The target is an SCP domain-containing protein.

Target sequence: MSFWTIIALRAVGRVTASFLLLAAPAMAAESPAELISSFRLKHSETLVVRDATLDRIALEQVRAMAAKNDLSHEVLGPFTKRVAPARAGRAAENIAYGYESFEKTLGQWIDSSGHRKNLLLRNASRVGIASAKDASGKRTYWAMVIAGDYEPKPRKGKKEKEPLVAVKREAAPSGRPKASACRIKVLSLCI

Starting minibinder sequence: MNEEEYPPKPLGIRLEPDGNLYVSVEALGEILEIRIAPKAKDNAKEIVFQAVKEFYEEKEKEQ

Computed backbone of the complex, before any changes:
């Protein structure tokens, strides 16, 4: 009779008790899509969910911006072509750099009326979000692409001639003119 | 005013179901919303550049 048999009989109750430790669920911060959805619901818009195609589009964009240190919607070519794989009826893109926190970046977009309008894109249902650090590791670029489902091109009941280009001007809600330093590059023009 | 006082305000871009492209530019305390028809979308970069250039030229005349 081996001493192992005696030990097994005594330890059975202890061994079974050690499996009561379940992995505690990780406490998760609210995701970027959940934060965007909370803002949209507050403003009478519908929820958005993560979309793999839009995530990929945002990731490619933000990586290119970070690699070139160039905050531009067109670093990889026109948005209309980049977003085509999503088959969206309506789509928008917000970009930024400077904050490592998505919450601070979202605050930046909310405080900018053009970006806020995109966050509140009517009939949007899908979102993609990504970030990338530049080569220094100190600057974080963000990209968001928000989209609605495919919609057929609308037919207006009244067919009025419209200009190919229209420009509308509004006062910025809290903006002061910046110094002449280049912030955004459109072609060779600093804005 | 200088760069340190204000964080950058990047461009907004939006595509609507009728095919119109909207570009939002904030400059000199104003927001320009530039609507570009589907027929002109391949020239969007040049259209935005020209609209912004004209805006700055108008502002210089006001000084």
């Amino acid at each position: 009779m081996s001493f192992w048999t005696i030990i097994a009989l005594r330890a059975v109750g202890r061994v079974t008790a050690s499996f009561l430790l379940l992995a505690a669920p990780a406490m998760a911060a609210e995701s970027p899509a959940e934060l965007i959805s909370s803002f949209r619901l507050k403003h009478s818009e519908t929820l958005v969910v993560r979309d793999a195609t839009l995530d990929r589009i945002a990731l490619e964009q933000v990586r290119a911006m970070a690699a070139k240190n160039d905050l531009s919607h067109e670093v990889l070519g026109p948005f209309t072509k980049r977003v085509a794989p999503a088959r969206a009826g309506r789509a928008a893109e917000n970009i930024a750099y400077g904050y490592e926190s998505f919450e601070k970046t979202l605050g930046q977009w909310i405080d900018s009326s053009g970006h806020r309008k995109n966050l509140l894109l009517r009939n949007a249902s899908r979102v993609g979000i990504a970030s990338a650090k530049d080569a220094s590791g100190k600057r974080t670029y963000w990209a968001m692409v928000i989209a609605g489902d495919y919609e057929p091109k609308p037919r207006k009941g009244k067919k009025e001639k419209e200009p190919l280009v229209a420009v509308k001007r509004e006062a910025a809600p809290s903006g002061r003119p910046k110094a002449s330093a280049c912030r955004i590059k459109v072609l060779s023009l600093c804005i | 005013m200088n760069e340190e006082e204000y964080p950058p305000k990047p461009l907004g871009i939006r595509l609507e179901p009728d095919g119109n492209l909207y570009v939002s530019v904030e400059a000199l305390g104003e927001i320009l919303e530039i609507r570009i028809a589907p027929k002109a979308k391949d020239n969007a970069k040049e259209i935005v550049f020209q609209a912004v250039k004209e805006f700055y030229e108008e502002k210089e005349k006001e000084q």

All structures and effects on binding described here come from computation rather than measurement.

Binding after the first replacement, I36N, is predicted to be far weaker. Ile36, on the binder's third strand, only grazes target Leu164, yet with asparagine there the complex cannot be placed reliably. So slight a contact does not explain the loss. The isoleucine may instead support the binder's own fold, a role for which a small polar amide is poorly suited. The starting design remains the incumbent, the best design so far.

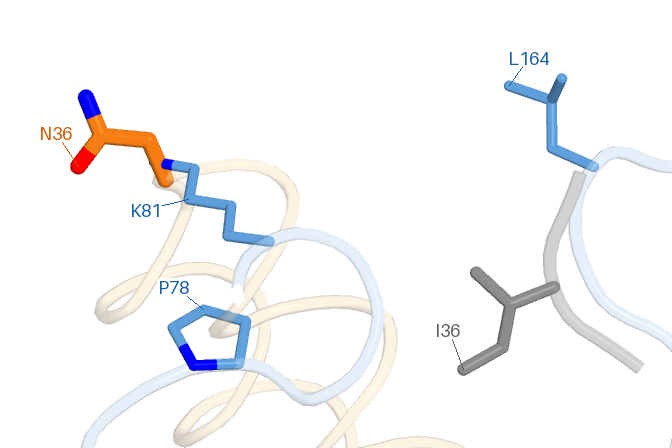
I36N laid onto the earlier design's pose near target Pro78, Lys81 and Leu164, with the old side chain gray, the new one orange and target residues blue. Here and below, any dashes link polar atoms that lie close in one sampled model; a bond that most other predictions lack is treated as absent in the text.

In the next step the binder is altered by I13T, and its predicted grip on the target is greatly tightened. Ile13, on the first strand, rests against target His73, Phe79 and Glu93. Threonine gives up the side-chain contact with Glu93 but still meets both rings, and its backbone keeps the hydrogen bonds to target Glu93 and Asn118. A smaller, partly polar branched residue plausibly fits this mixed aromatic and polar site better. The pose also shifts: binder Lys41 reaches target Thr80 and binder Asp42 forms a salt bridge with target Lys81, while binder Pro8 leaves target Tyr97. The gain may therefore be partly indirect. I13T is carried forward.

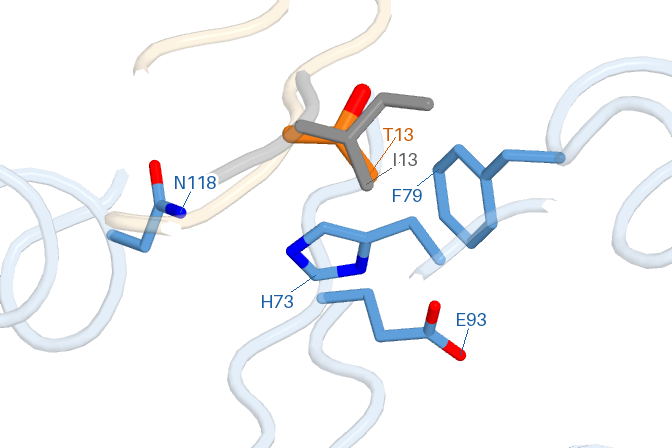
I13T with target His73, Phe79, Glu93 and Asn118.

The pair P17E+I31E improves predicted affinity for the target. In the loop after the binder's first strand, Pro17 lies against target Arg90 and Tyr150. Glutamate leaves the tyrosine and forms a salt bridge with Arg90, although it also sits near the like charge of target Glu151. On the third strand, Glu31 preserves the isoleucine's backbone pairing with target Glu170 and its contact with Ala172. It adds hydrogen bonds to target Ser112 and to the backbone of Ser113 and Gly114, where a helix begins. Exposed amide groups at the start of a helix are natural partners for a carboxylate. Both replacements make chemical sense, but their shares of the gain cannot be separated. Both join I13T in the incumbent.

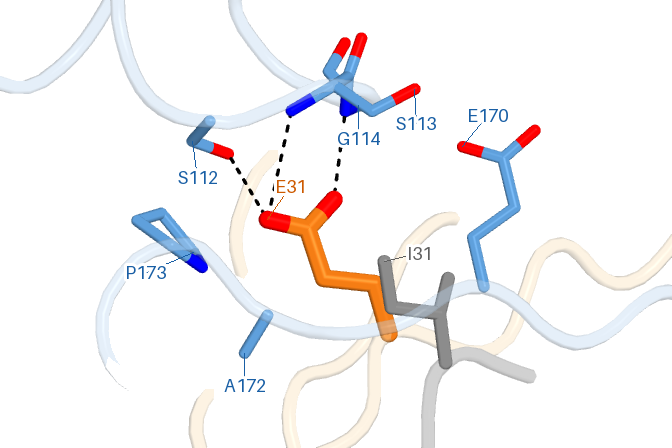
I31E with target Ser112, Ser113, Gly114, Glu170, Ala172 and Pro173.

Swapped into the incumbent, G12S severely impairs modelled binding. Gly12, on the binder's first strand, hydrogen-bonds through its backbone to target His73. Serine keeps that bond and both touches and bonds to target His115, but the pose shifts. Binder Glu26 and Glu31 lose contact with target Ala172, and binder Lys45 with target Glu74. The likely reading is that the strand passes so close to the histidines that even a small side chain displaces it. Glycine stays.

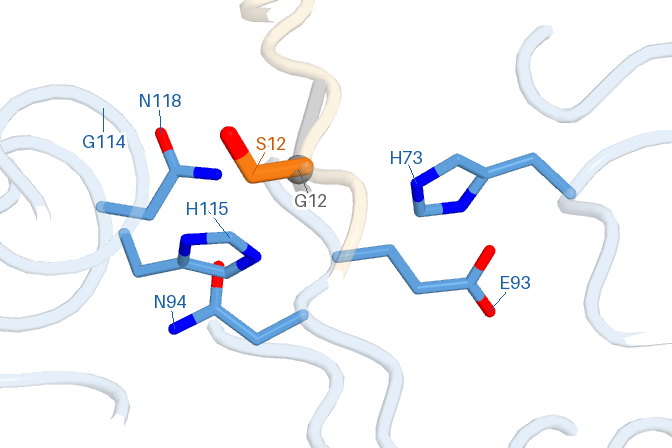
G12S with target His73, Glu93, Asn94, Gly114, His115 and Asn118.

For the variant T13S, predicted affinity is lower than the incumbent's. Serine retains the backbone hydrogen bonds and the contact with target His73, but without threonine's methyl group it no longer reaches target Phe79. Since isoleucine also fares worse, binder position 13 appears to need enough carbon to meet the phenyl ring without the bulk of a larger, wholly nonpolar group. Threonine is retained.

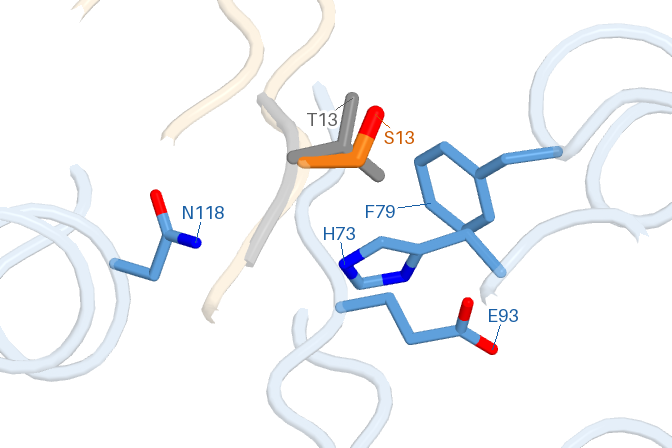
T13S with target His73, Phe79, Glu93 and Asn118.

K45G moves predicted binding essentially nowhere. Lys45, in the binder's helix, lies against target Glu74, which glycine hardly reaches. Despite their opposite charges, the lysine and glutamate form no salt bridge in the incumbent, and their contact seems to be worth little. The replacement is not adopted.

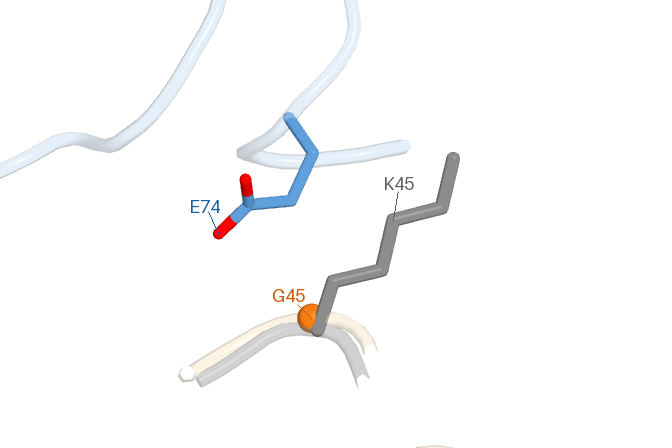
K45G with target Glu74.

Binding after K41H is computed to be about the same. In the incumbent, binder loop residue Lys41 has no lasting partner on the target. Histidine settles against target Thr80, and binder Glu17 gains a salt bridge to target Lys153. Such additions may be too exposed to water to count for much. The incumbent stands.

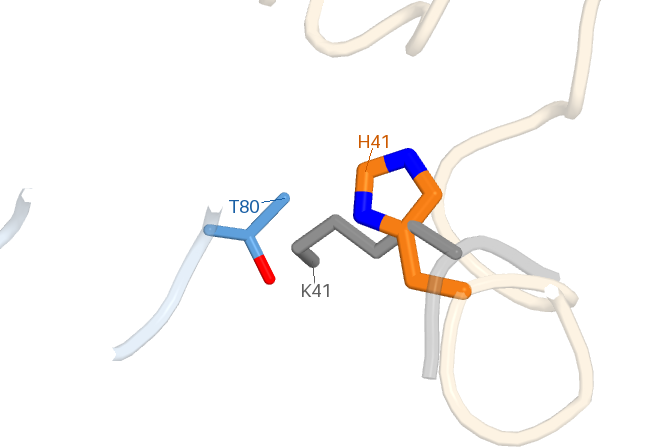
K41H with target Thr80.

The binder is next altered by G12S+S24N, and its predicted grip is greatly loosened. Binder Ser12 again presses on target His115, while Asn24, on the second strand, makes fuller contact with target Gly114 than the original serine does. Binder Glu31 loses its close fit against target Ser112 and Ala172. G12S alone is enough for a loss of this order, so little can be concluded about Asn24 except that it offers no rescue. Neither is kept.

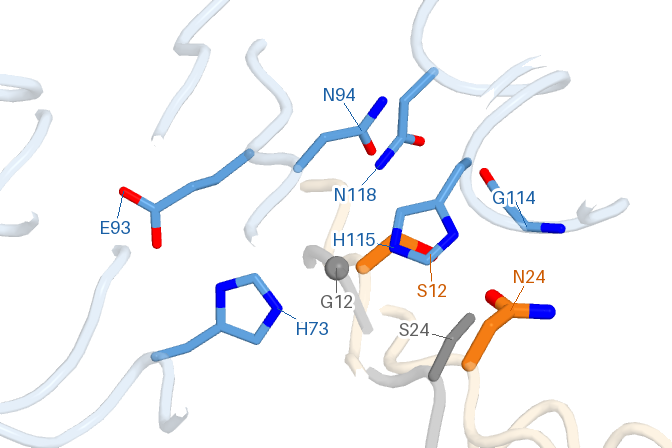
G12S+S24N with target His73, Glu93, Asn94, Gly114, His115 and Asn118.

The combination G12S+K45G sharply weakens predicted affinity. Binder Ser12 meets target His115, and Gly45 only brushes target Glu74 and Leu187. In the shifted pose, the binder's helix gains hydrophobic contacts with target Leu189 and Ile191, but the first strand's Lys9 and Pro10 leave target Leu71, and its Leu11 no longer rests on His115. Because K45G alone is neutral, the serine is the probable cause, and the new helix contacts do not compensate. The pair is set aside.

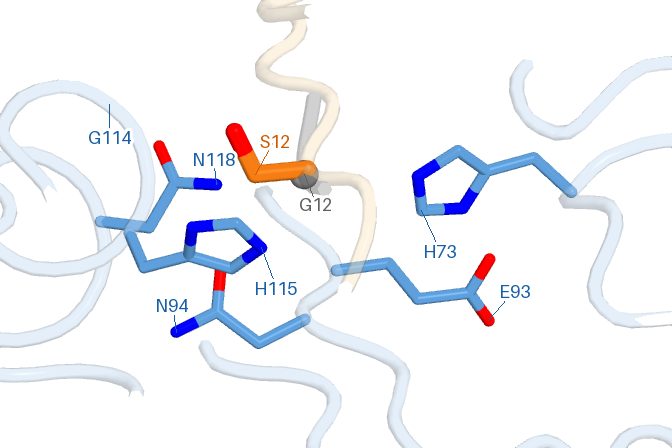
G12S with target His73, Glu93, Asn94, Gly114, His115 and Asn118.

Introduced into the incumbent, K41N does not appreciably alter modelled binding. Like histidine, asparagine brings this binder loop position against target Thr80, and neighboring binder Asp42 now hydrogen-bonds to that threonine. Meanwhile binder Glu26, Gly29 and Glu31 lose contacts with target Ala172. These changes may offset one another, or may all be minor. Lysine remains.

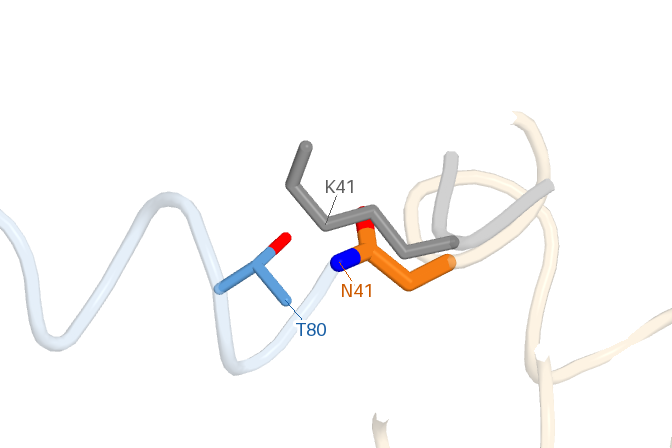
K41N with target Thr80.

For the variant A37G, predicted affinity is similar to the incumbent's. Ala37, just beyond the binder's third strand, pairs with the backbone of target Leu164 and also touches that residue with its methyl group. Glycine loses the methyl contact but preserves the pairing, which suggests that the side chain is dispensable. The incumbent is unchanged.

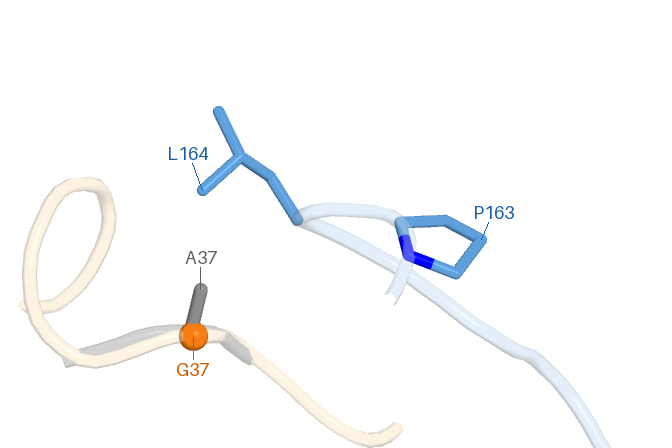
A37G with target Pro163 and Leu164.

E30Y pushes predicted binding neither up nor down. On the binder's third strand, Glu30 forms a salt bridge with target Arg169, whereas tyrosine lies against target Glu170. A surface ion pair competes with water and often yields little net benefit, so the ring's contact may be a fair exchange. Glutamate stays.

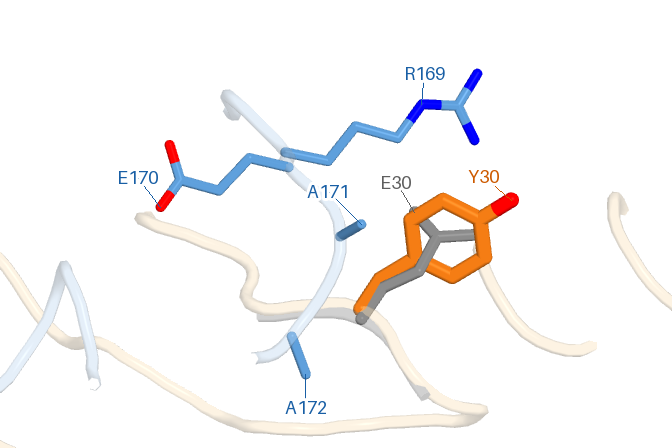
E30Y with target Arg169, Glu170, Ala171 and Ala172.

Binding after F55Y is expected to be much as before. Phe55, in the binder's helix, rests on target Arg169, while tyrosine rests on Val167 of the same target strand. Several binder contacts with target Ala172 also lapse. Either aromatic ring seems able to cover this strand, and the added hydroxyl brings no evident benefit. The replacement is not carried forward.

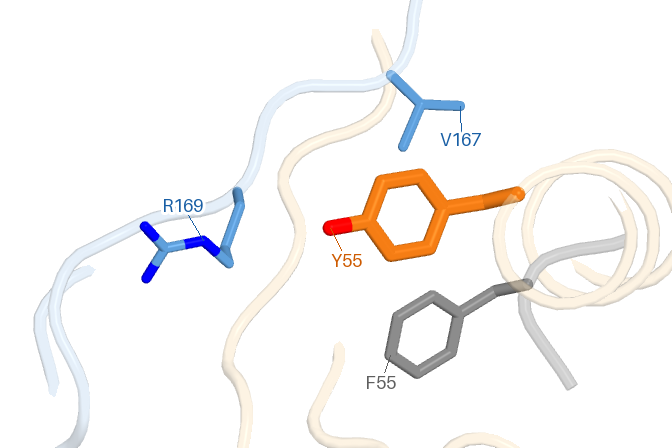
F55Y with target Val167 and Arg169.

When the binder is altered by G12S+K41N, its modelled grip is loosened considerably. Binder Ser12 sits against target His115 and loses the backbone hydrogen bond to His73, which binder Leu11 takes up. Binder Asn41 scarcely reaches target Thr80. As K41N alone makes little difference, crowding at position 12 is again the likelier explanation. Both replacements are dropped.

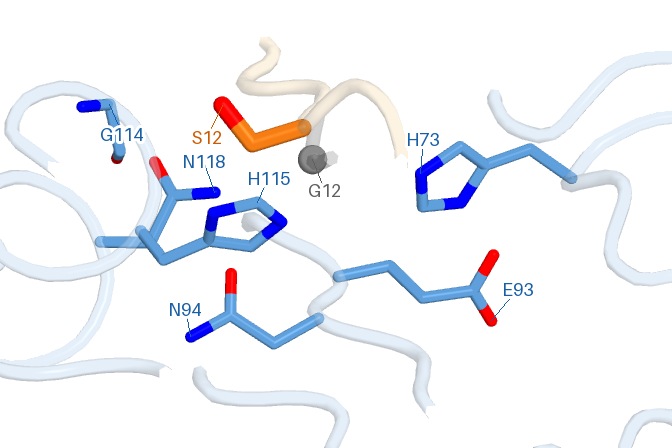
G12S with target His73, Glu93, Asn94, Gly114, His115 and Asn118.

I36Y leaves predicted affinity about where it is. Tyrosine trades the binder isoleucine's faint contact with target Leu164 for one with Val165, amid scattered gains and losses elsewhere. The comparison with asparagine is instructive: position 36 accepts an aliphatic or a large aromatic residue but not the small amide. It seems to need nonpolar bulk more than any particular target contact. Isoleucine is kept.

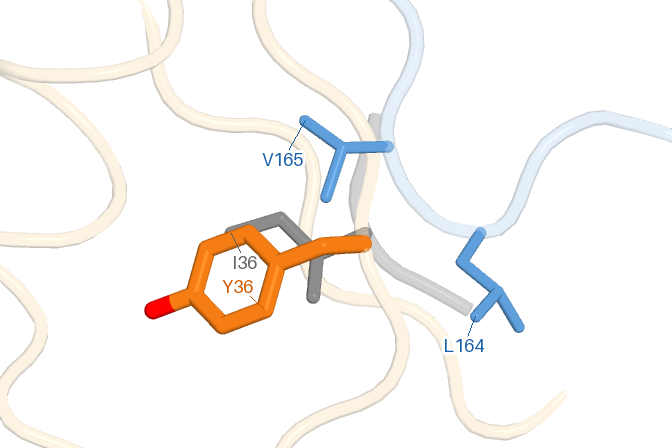
I36Y with target Leu164 and Val165.

Placed in the incumbent, D18E severely impairs computed binding. Asp18, in the loop between the binder's first and second strands, has no persistent target contact, and the glutamate variant yields no dependable binding pose. The charge is unchanged and the contacts offer no explanation. Aspartate often stabilizes turns by bonding to nearby backbone, which the longer glutamate may fail to do, but this is conjecture. Aspartate stays.

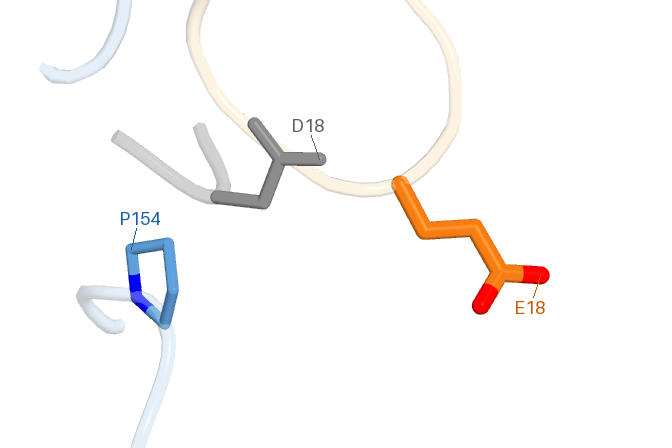
D18E laid onto the earlier design's pose, with target Pro154.

For the variant G12S+A37G, predicted affinity is far below the incumbent's. Binder Gly37 keeps its backbone pairing with target Leu164, as it does in the neutral single variant. Binder Ser12 once more abuts target His115, while binder Lys9 and Pro10 part from target Leu71 and Leu11 loses its side-chain contact with His115. The pattern points to the serine unseating the first strand. Neither replacement is adopted.

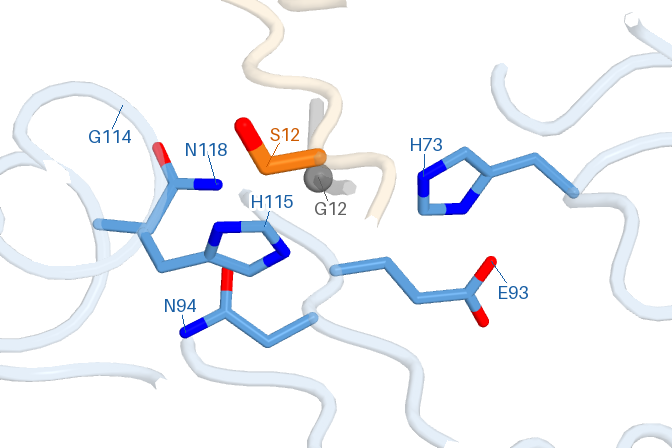
G12S with target His73, Glu93, Asn94, Gly114, His115 and Asn118.

L15S pushes predicted binding steeply downward. Leu15, on the binder's first strand, pairs with the backbone of target Ala91 and lays its side chain against Thr80. Serine keeps the pairing but loses Thr80, as does binder Leu21, and binder Leu11 loses its pairing with target Ile95. The two leucines at 15 and 21 probably form a nonpolar patch that helps seat the strand, and a short hydroxyl side chain cannot maintain it. Leucine is retained.

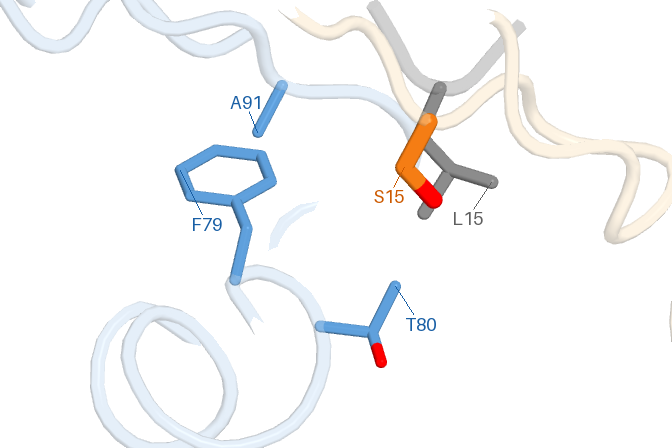
L15S with target Phe79, Thr80 and Ala91.

The best design overall carries I13T+P17E+I31E. It is predicted to bind far better than the starting design, and its interface is modelled with confidence.

Final sequence: MNEEEYPPKPLGTRLEEDGNLYVSVEALGEELEIRIAPKAKDNAKEIVFQAVKEFYEEKEKEQ

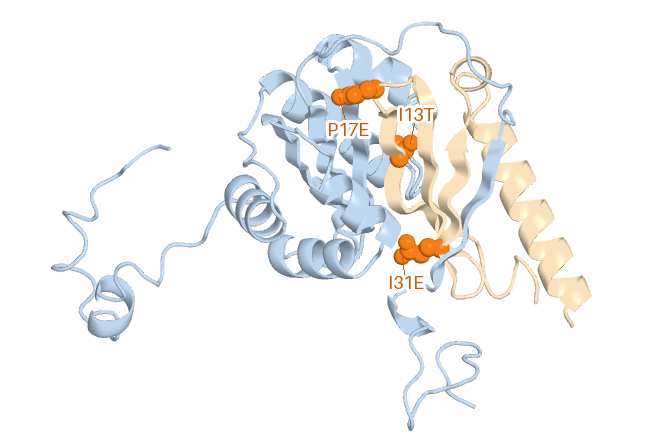
The whole final complex, with the target pale blue, the binder pale orange and the side chains that differ from the start as orange spheres.

For this target, the predictions favor a binder that pairs backbone with backbone along two stretches. The binder's first strand runs beside target Ala91, Glu93 and Ile95, while its third strand and flanking loops follow the target from Leu164 to Ala172. Along the latter, binder Leu32 and Ile34 cover target Val167, and binder Glu33 and Arg35 form salt bridges with target Lys117 and Glu162, although none of these is tested by replacement.

The clearest side-chain preferences lie on the binder's first strand: glycine at 12 beside the target's histidines, threonine at 13 against target His73 and Phe79, and leucine at 15 against target Thr80. Glutamates at binder positions 17 and 31 are favored as a pair, one facing target Arg90 and the other the helix start at Ser112 to Gly114. Binder position 36 appears to need nonpolar bulk, and position 18 is best left as aspartate, while 30, 37, 41, 45 and 55 tolerate the replacements tried. The predictions argue against serine at 12, 13 or 15, a return to isoleucine at 13, asparagine at 36 and glutamate at 18.